The target was transcription elongation factor GreA from Chloroflexota.

Target sequence: MSDRPAYLTREGRAKLEAELEELSTKGRKDIAERINAAKELGDISESGEYEDAKNQQAHLEGRIREIKSILSRAQIIDEDTNGQNGNEVRIGSKVTVRIDGENEEETWTIVGSAEAKPREGKISNESPLGSALLGKRPRQKVTVQTPDGVMKMTIVKIQ

Starting minibinder sequence: SKEELLEEILEELKEIYDKIREEYEKKFRKRGVSEEDIERFKRRLAFAILLAMEEARAIVRKAQ

The two are predicted to dock like this:
């Protein structure tokens, strides 16, 4: 079920590896120190500081496991080395679109699901928006399913 | 289950879109707003909800 490859750029993999290293070393040490300090403040069962530290520990270990899982399934995708990729939208492409009827442009980077952060402009290749953009070329019209039906947009450029 | 939670969130987001779209279409027309501006509002709203749905998918996918 979770055996699918996690598609990463070289940069994306390097960032995850750096985060894993920091969490596994400095992160664990800092939270262990915080837990120990909270124990010395008194009644552990009623200490808000101890409970906060334990909650942080759980989040830390969960993130570590998640990163390890992603890296164990990673398949590296190459970014376009020409600077701007003008031919076709791929995973790793930074795509500028214009919704038909609008003057404003929107820019999205297509990434694998593990790297998706829509509020940072990184959309999954498996999402309605990302999948509709994959394989498309500049000036090509694209349709996307939305809550109100089909929305049309045009690819302005690919970087 | 994670899939049931996601379906509930997506359905609620669709209902929110429908409610806001319908209410504000009426308000805009009552005030004489052009059909072009009303259609632009609807497109921007639909796109915003689509992005919220993508955020919901990402959140649920990470849940245990």
């Amino acid at each position: 079920m979770s055996d699918r490859p996690a598609y990463l750029t070289r940069e994306g993999r390097a960032k995850l590896e750096a985060e894993l290293e920091e969490l596994s070393t400095k992160g664990r040490k800092d939270i262990a120190e915080r837990i120990n300090a909270a124990k010395e403040l008194g009644d552990i069962s009623e200490s808000g500081e101890y409970e906060d530290a334990k909650n942080q520990q759980a989040h830390l270990e969960g993130r570590i496991r998640e990163i390890k899982s992603i890296l164990s399934r990673a398949q590296i995708i190459d970014e376009d080395t020409n600077g701007q990729n003008g031919n076709e939208v791929r995973i790793g492409s930074k795509v500028t679109v214009r919704i038909d009827g609008e003057n404003e442009e929107e820019t999205w980077t297509i990434v694998g699901s593990a790297e998706a952060k829509p509020r940072e402009g990184k959309i999954s290749n498996e999402s309605p928006l990302g999948s509709a953009l994959l394989g498309k070329r500049p000036r090509q019209k694209v349709t996307v399913q939305t809550p109100d039906g089909v929305m049309k947009m045009t690819i302005v450029k690919i970087q | 289950s994670k899939e049931e939670l996601l379906e509930e969130i997506l359905e609620e987001l669709k209902e929110i879109y429908d409610k806001i779209r319908e209410e504000y279409e009426k308000k805009f027309r009552k005030r004489g707003v052009s059909e072009e501006d009303i259609e632009r509002f609807k497109r921007r709203l639909a796109f915003a909800i689509l992005l919220a749905m993508e955020e919901a998918r990402a959140i649920v996918r990470k849940a245990q």

All structures and outcomes described here come from computation, and none reflects a measurement of binding.

## Trial 1: Tyr17Leu and Arg40Leu

Swapping Tyr17Leu into the binder's first helix and Arg40Leu into its second lowered predicted affinity. Neither this variant nor the starting sequence could be placed reliably on the target, so contacts offered no explanation. The starting sequence remained the working design.

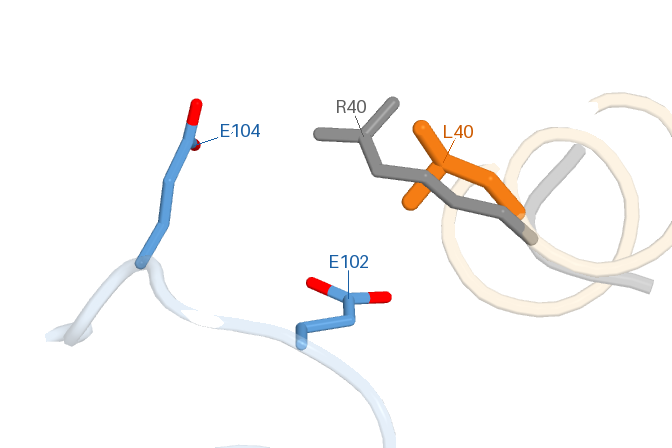
Arg40Leu is shown with target Glu102 and Glu104, with the old side chain gray, the new one orange and target residues blue. Dashes in these pictures mark polar contacts in a single prediction; a bond that most other predictions lack is treated as absent in the text.

## Trial 2: Arg40Tyr and Glu54Val

The pair Arg40Tyr and Glu54Val scored below the working design. Both swaps removed a charge from the second helix, but the binder's position stayed uncertain, leaving the cause unknown.

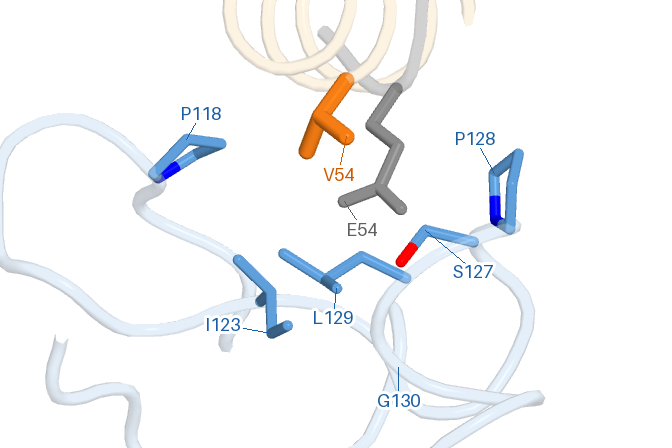
Glu54Val is shown with target Pro118, Ser127 and Leu129.

## Trial 3: Met53Tyr and Arg57Tyr

With Met53Tyr and Arg57Tyr, predicted affinity rose. The binder now adopted a well-defined position, with Tyr53 against target Pro128. One turn along the second helix, Tyr57 lay against target Ser124, Glu126 and Ser127 and hydrogen-bonded to the Glu126 backbone. The rings plausibly offered broad, rigid surfaces to this stretch of the target, although their contributions were not separated. Both were carried forward.

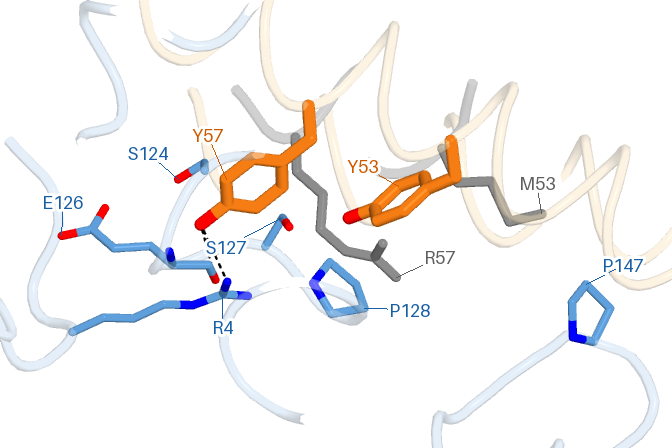
Met53Tyr and Arg57Tyr are shown with target Ser124, Glu126, Ser127 and Pro128.

## Trial 4: Glu3Arg and Arg44Glu

The charge reversals Glu3Arg and Arg44Glu were predicted to be deleterious. Glu3, in the first helix, had made no lasting target contact, whereas Arg44, in the second, had formed a salt bridge with target Glu106. The variant had no dependable placement. Repulsion between glutamates was a reasonable explanation, though the swap at position 3 may also have contributed.

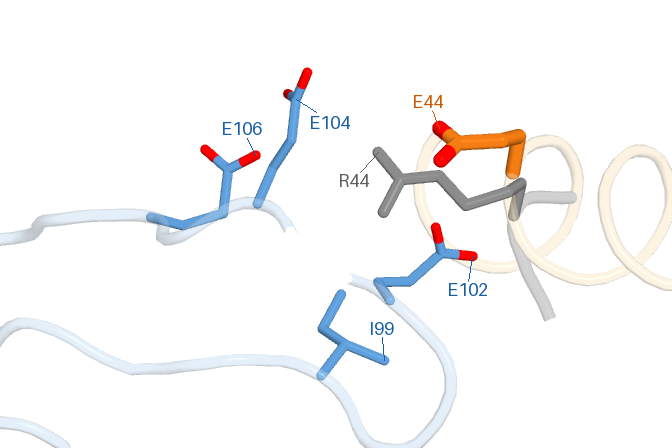
Arg44Glu is shown with target Glu102, Glu104 and Glu106.

## Trial 5: Phe47Tyr and Leu50Lys

Predicted affinity fell when Phe47Tyr was combined with Leu50Lys. From the middle of the second helix, Phe47 had contacted target Ile99, Glu106 and Met151, and Leu50 had rested against target Val144. After the swaps, the complex was no longer well defined. A hydroxyl and a charged amine may have been costly to bury against these mostly nonpolar strand residues.

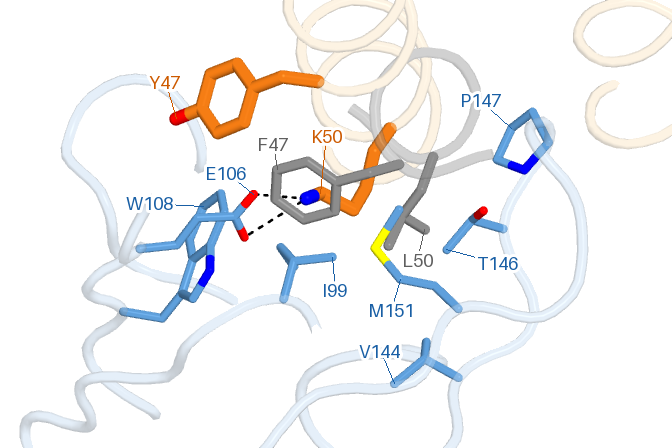
Phe47Tyr and Leu50Lys are shown with target Ile99, Glu106, Val144 and Met151.

## Trial 6: Asp37Glu and Phe47Trp

The predicted effect of Asp37Glu with Phe47Trp was positive. Binder position 37 had no persistent target contact before or after. Trp47 kept the phenylalanine's partners and also reached target Trp108, Leu129 and Met153, while binder Arg43 gained contact with target Ile99. The larger indole probably covered this hydrophobic patch more fully, although its effect was not isolated. Both swaps entered the working design.

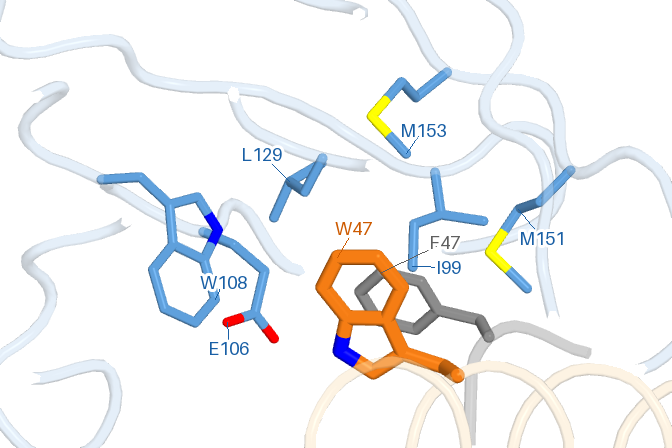
Phe47Trp is shown with target Ile99, Trp108, Leu129, Met151 and Met153.

## Trial 7: Tyr57Val

On its own, Tyr57Val was expected to hurt binding. The tyrosine had lain against target Glu126 and Ser127 and hydrogen-bonded to the Glu126 backbone, but valine reached only Ser127. Binder Arg61 acquired a hydrogen bond to that same backbone without making up the difference, suggesting that the ring's lost surface mattered.

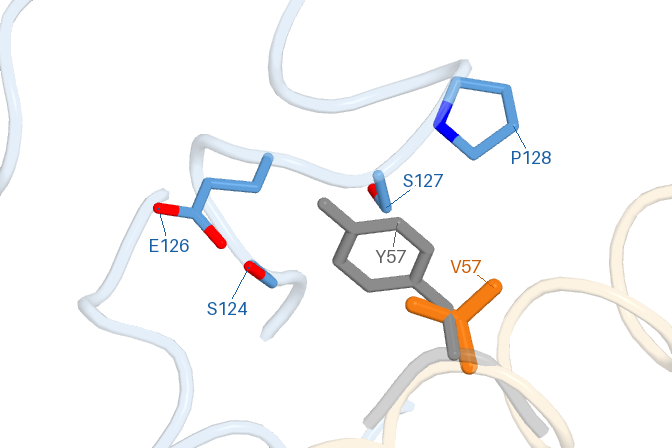
Tyr57Val is shown with target Glu126, Ser127 and Pro128.

## Trial 8: Arg43Ala and Lys62Arg

A variant carrying Arg43Ala and Lys62Arg scored below the working design. Arg43 had contacted target Ile99 and Gly101, with a hydrogen bond to the Gly101 backbone and a salt bridge to Glu102. Alanine merely grazed target Met151. Binder Arg40 also lost its bridge to Glu102, and Trp47 its contact with target Leu129.

Near the binder's C-terminus, Arg62 kept the lysine's hydrogen bond to the backbone of target Ala116 but not its packing. The broader losses around position 43 made it the likelier, though unproven, cause.

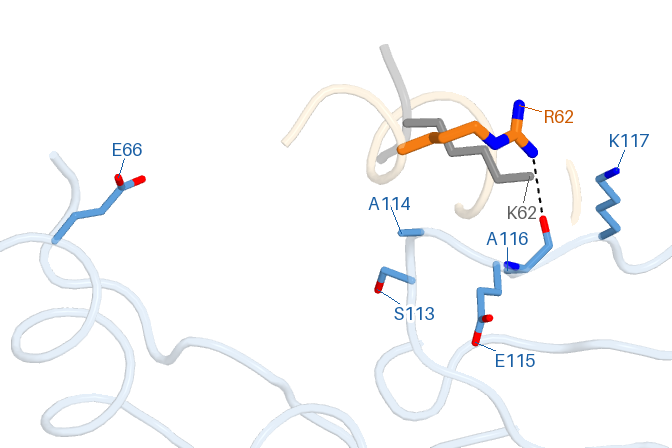
Lys62Arg is shown with target Ala114, Ala116 and Lys117.

## Trial 9: Trp47Leu and Tyr57Lys

Together, Trp47Leu and Tyr57Lys made predicted affinity fall sharply. Trp47 had covered the target's hydrophobic patch and Tyr57 its loop at Glu126 and Ser127, and without them no convincing binding arrangement emerged. Presumably a smaller leucine and a flexible lysine could not jointly replace those aromatic surfaces.

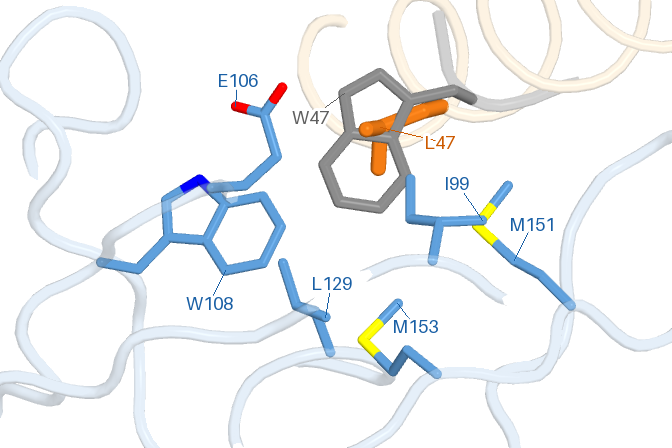
Trp47Leu is shown with target Ile99, Trp108, Leu129 and Met151.

## Trial 10: Arg44Asn

The single swap Arg44Asn had a negative predicted effect. Arginine had only brushed target Glu102 and Glu104, and asparagine retained a marginal contact with Glu102. Binder Arg43 also lost contact with target Ile99. A positive charge may have been useful near these acidic residues even without close packing.

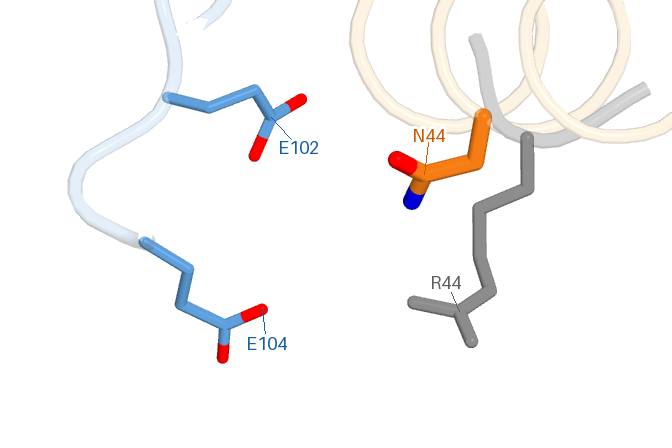
Arg44Asn is shown with target Glu102 and Glu104.

## Trial 11: Leu50Phe

Leu50Phe was predicted to be beneficial. Where leucine had met only target Val144, phenylalanine also engaged Pro128, Leu129 and Thr146, although binder Trp47 lost contact with target Trp108. The ring appeared to span the space between a helix and a strand of the target while keeping the site nonpolar. This swap was retained.

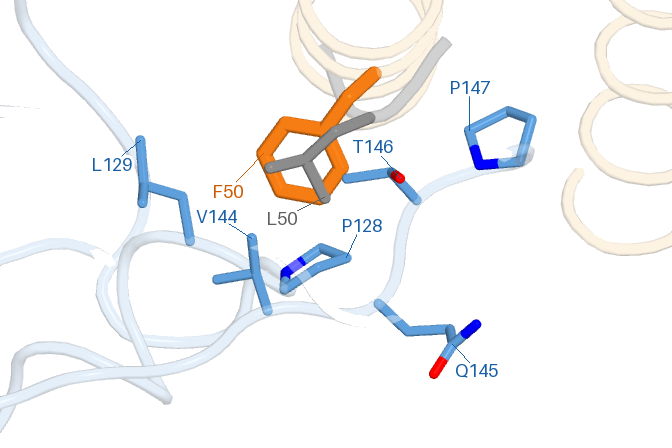
Leu50Phe is shown with target Pro128, Leu129, Val144 and Thr146.

## Trial 12: Phe50Thr and Glu55Trp

The combination of Phe50Thr and Glu55Trp scored far below the working design. Of the phenylalanine's target partners, threonine kept only Thr146. Glu55 had hydrogen-bonded to the backbone of target Arg119, whereas Trp55 leaned against Pro118 and Arg119. Binder Leu10 gained contact with target Pro147, and binder Ala58 parted from target Ala116. The new peripheral contacts seemingly could not offset poorer central packing, though either swap could have done harm.

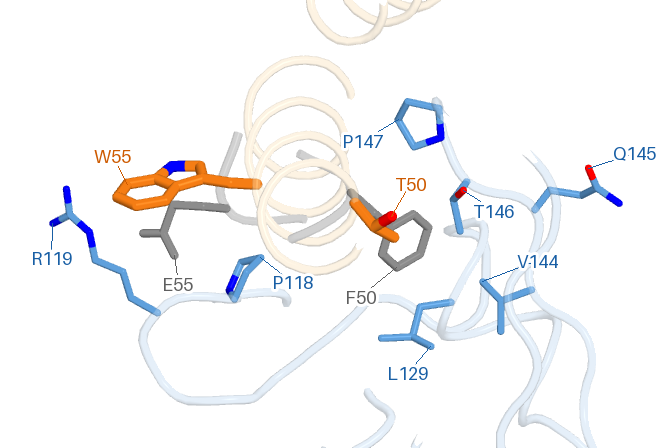
Phe50Thr and Glu55Trp are shown with target Pro118, Arg119, Val144 and Thr146.

## Trial 13: Phe50Trp and Glu54Ser

Phe50Trp with Glu54Ser was predicted to be strongly deleterious. Phe50 had sat between target Leu129 and Val144, while binder Glu54 had touched Leu129 and hydrogen-bonded to its backbone and to target Ser127. The variant could not be positioned with confidence. Tryptophan may have been too bulky, serine too short to preserve those bonds, or both.

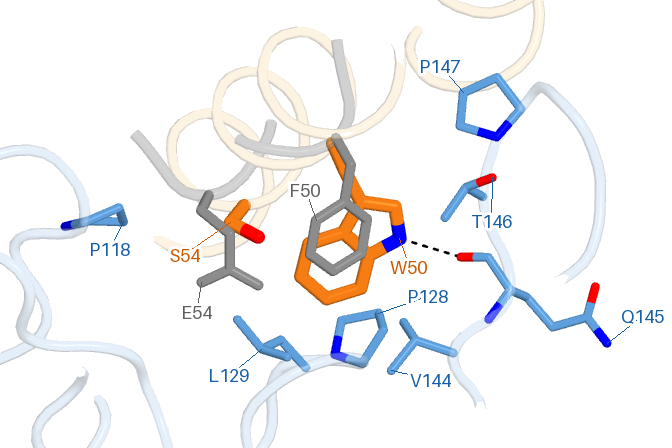
Phe50Trp and Glu54Ser are shown with target Pro118, Pro128, Leu129 and Val144.

## Trial 14: Tyr17Phe and Arg44Met

Predicted affinity fell steeply with Tyr17Phe and Arg44Met. From the first helix, Tyr17 had contacted target Pro147 and Asp148 and hydrogen-bonded to the latter. In this working design, Arg44 had formed a salt bridge with target Glu102. The swaps removed the hydroxyl and the charge while largely preserving bulk, yet the placement became unreliable, implying that one or both polar interactions mattered.

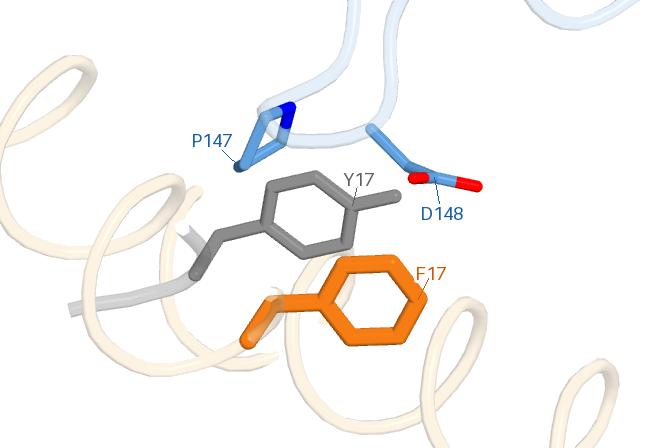
Tyr17Phe is shown with target Pro147 and Asp148.

## Trial 15: Tyr57His

Tyr57His was predicted to be neutral. Histidine stayed against target Glu126 and Ser127 but lost the Pro128 contact and the hydrogen bond to the Glu126 backbone. Elsewhere, binder Glu55 gained contact with target Arg119. Set beside the valine result, this suggested that a flat ring mattered more here than the hydrogen bond. The working design kept tyrosine.

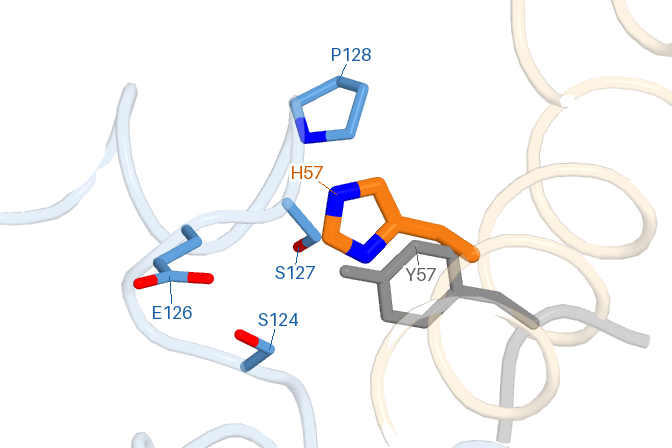
Tyr57His is shown with target Glu126, Ser127 and Pro128.

## Trial 16: Arg40His and Trp47Asn

The predicted effect of Arg40His and Trp47Asn was strongly negative. Arg40 had formed a salt bridge with target Glu102, while Trp47 had covered target Ile99, Leu129, Met151 and Met153 and hydrogen-bonded to Glu106. No trustworthy complex was obtained afterwards. Small, polar asparagine probably suited the hydrophobic patch poorly, and mostly uncharged histidine would be a weak substitute for arginine.

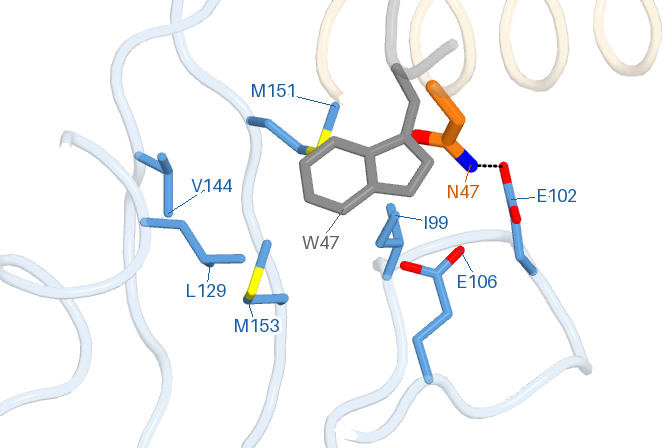
Trp47Asn is shown with target Ile99, Glu106, Leu129, Met151 and Met153.

## Trial 17: Lys2Tyr and Val33Ala

With Lys2Tyr in the first helix and Val33Ala in the connecting loop, the binder scored above the working design. Neither position engaged the target consistently before or after, and the only gain was packing between binder Arg43 and target Glu102. The contacts did not readily explain the result. Both swaps were carried forward.

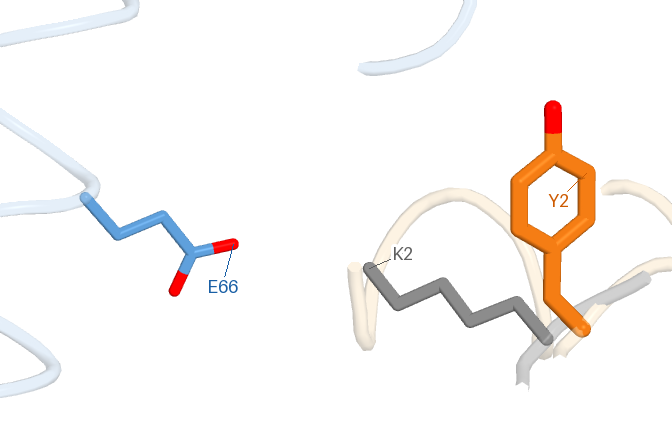
Lys2Tyr is shown with target Glu66.

## Trial 18: Ile38Val

Ile38Val left predicted affinity essentially unchanged. Neither side chain, early in the second helix, kept contact with the target, which may be why the smaller one was tolerated. Binder Phe50 gained contact with target Gln145 to no evident advantage, and the swap was not kept.

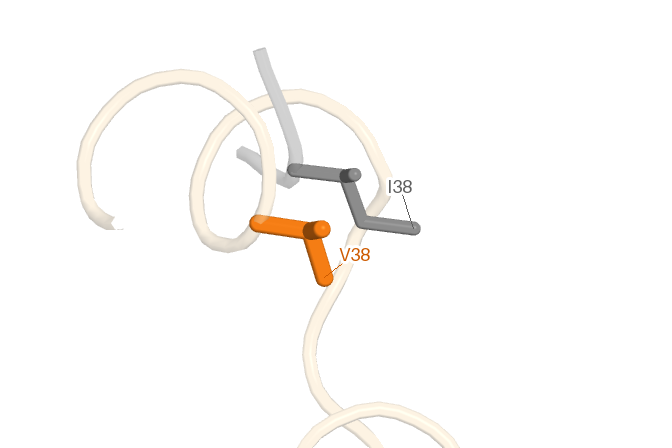
Ile38Val is shown with no target residue near enough to draw.

## The final design

The best design came from trial 17 and scored far above the starting sequence. It carried Lys2Tyr, Val33Ala, Asp37Glu, Phe47Trp, Leu50Phe, Met53Tyr and Arg57Tyr, and its interface was predicted with confidence.

Final sequence: SYEELLEEILEELKEIYDKIREEYEKKFRKRGASEEEIERFKRRLAWAIFLAYEEAYAIVRKAQ

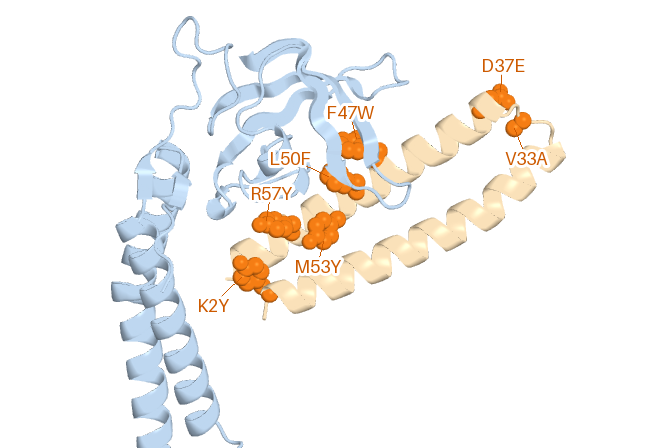
The final complex is shown with the target pale blue, the binder pale orange and side chains that differ from the start as orange spheres.

For this target, the predictions favored a row of aromatic side chains along the binder's second helix. Tryptophan at 47 covered the patch around target Ile99, Met151 and Met153, and phenylalanine at 50, the only improvement isolated by a single swap, fitted between target Leu129 and Val144. Tyrosine at 53 met target Pro128, while either tyrosine or histidine at 57 suited target Glu126 and Ser127.

Around this row, the favored designs kept polar partners: arginines at 40, 43 and 44 near the target's acidic Glu102 region, Glu54 hydrogen-bonded to target Ser127 and the Leu129 backbone, and Tyr17 to target Asp148. The predictions argued against valine at 57 and against removing the positive charge at 44. Less directly, because the evidence came from paired swaps, they also discouraged smaller or more polar residues at 47 and 50, tryptophan at 50, and loss of the surrounding salt bridges and hydrogen bonds.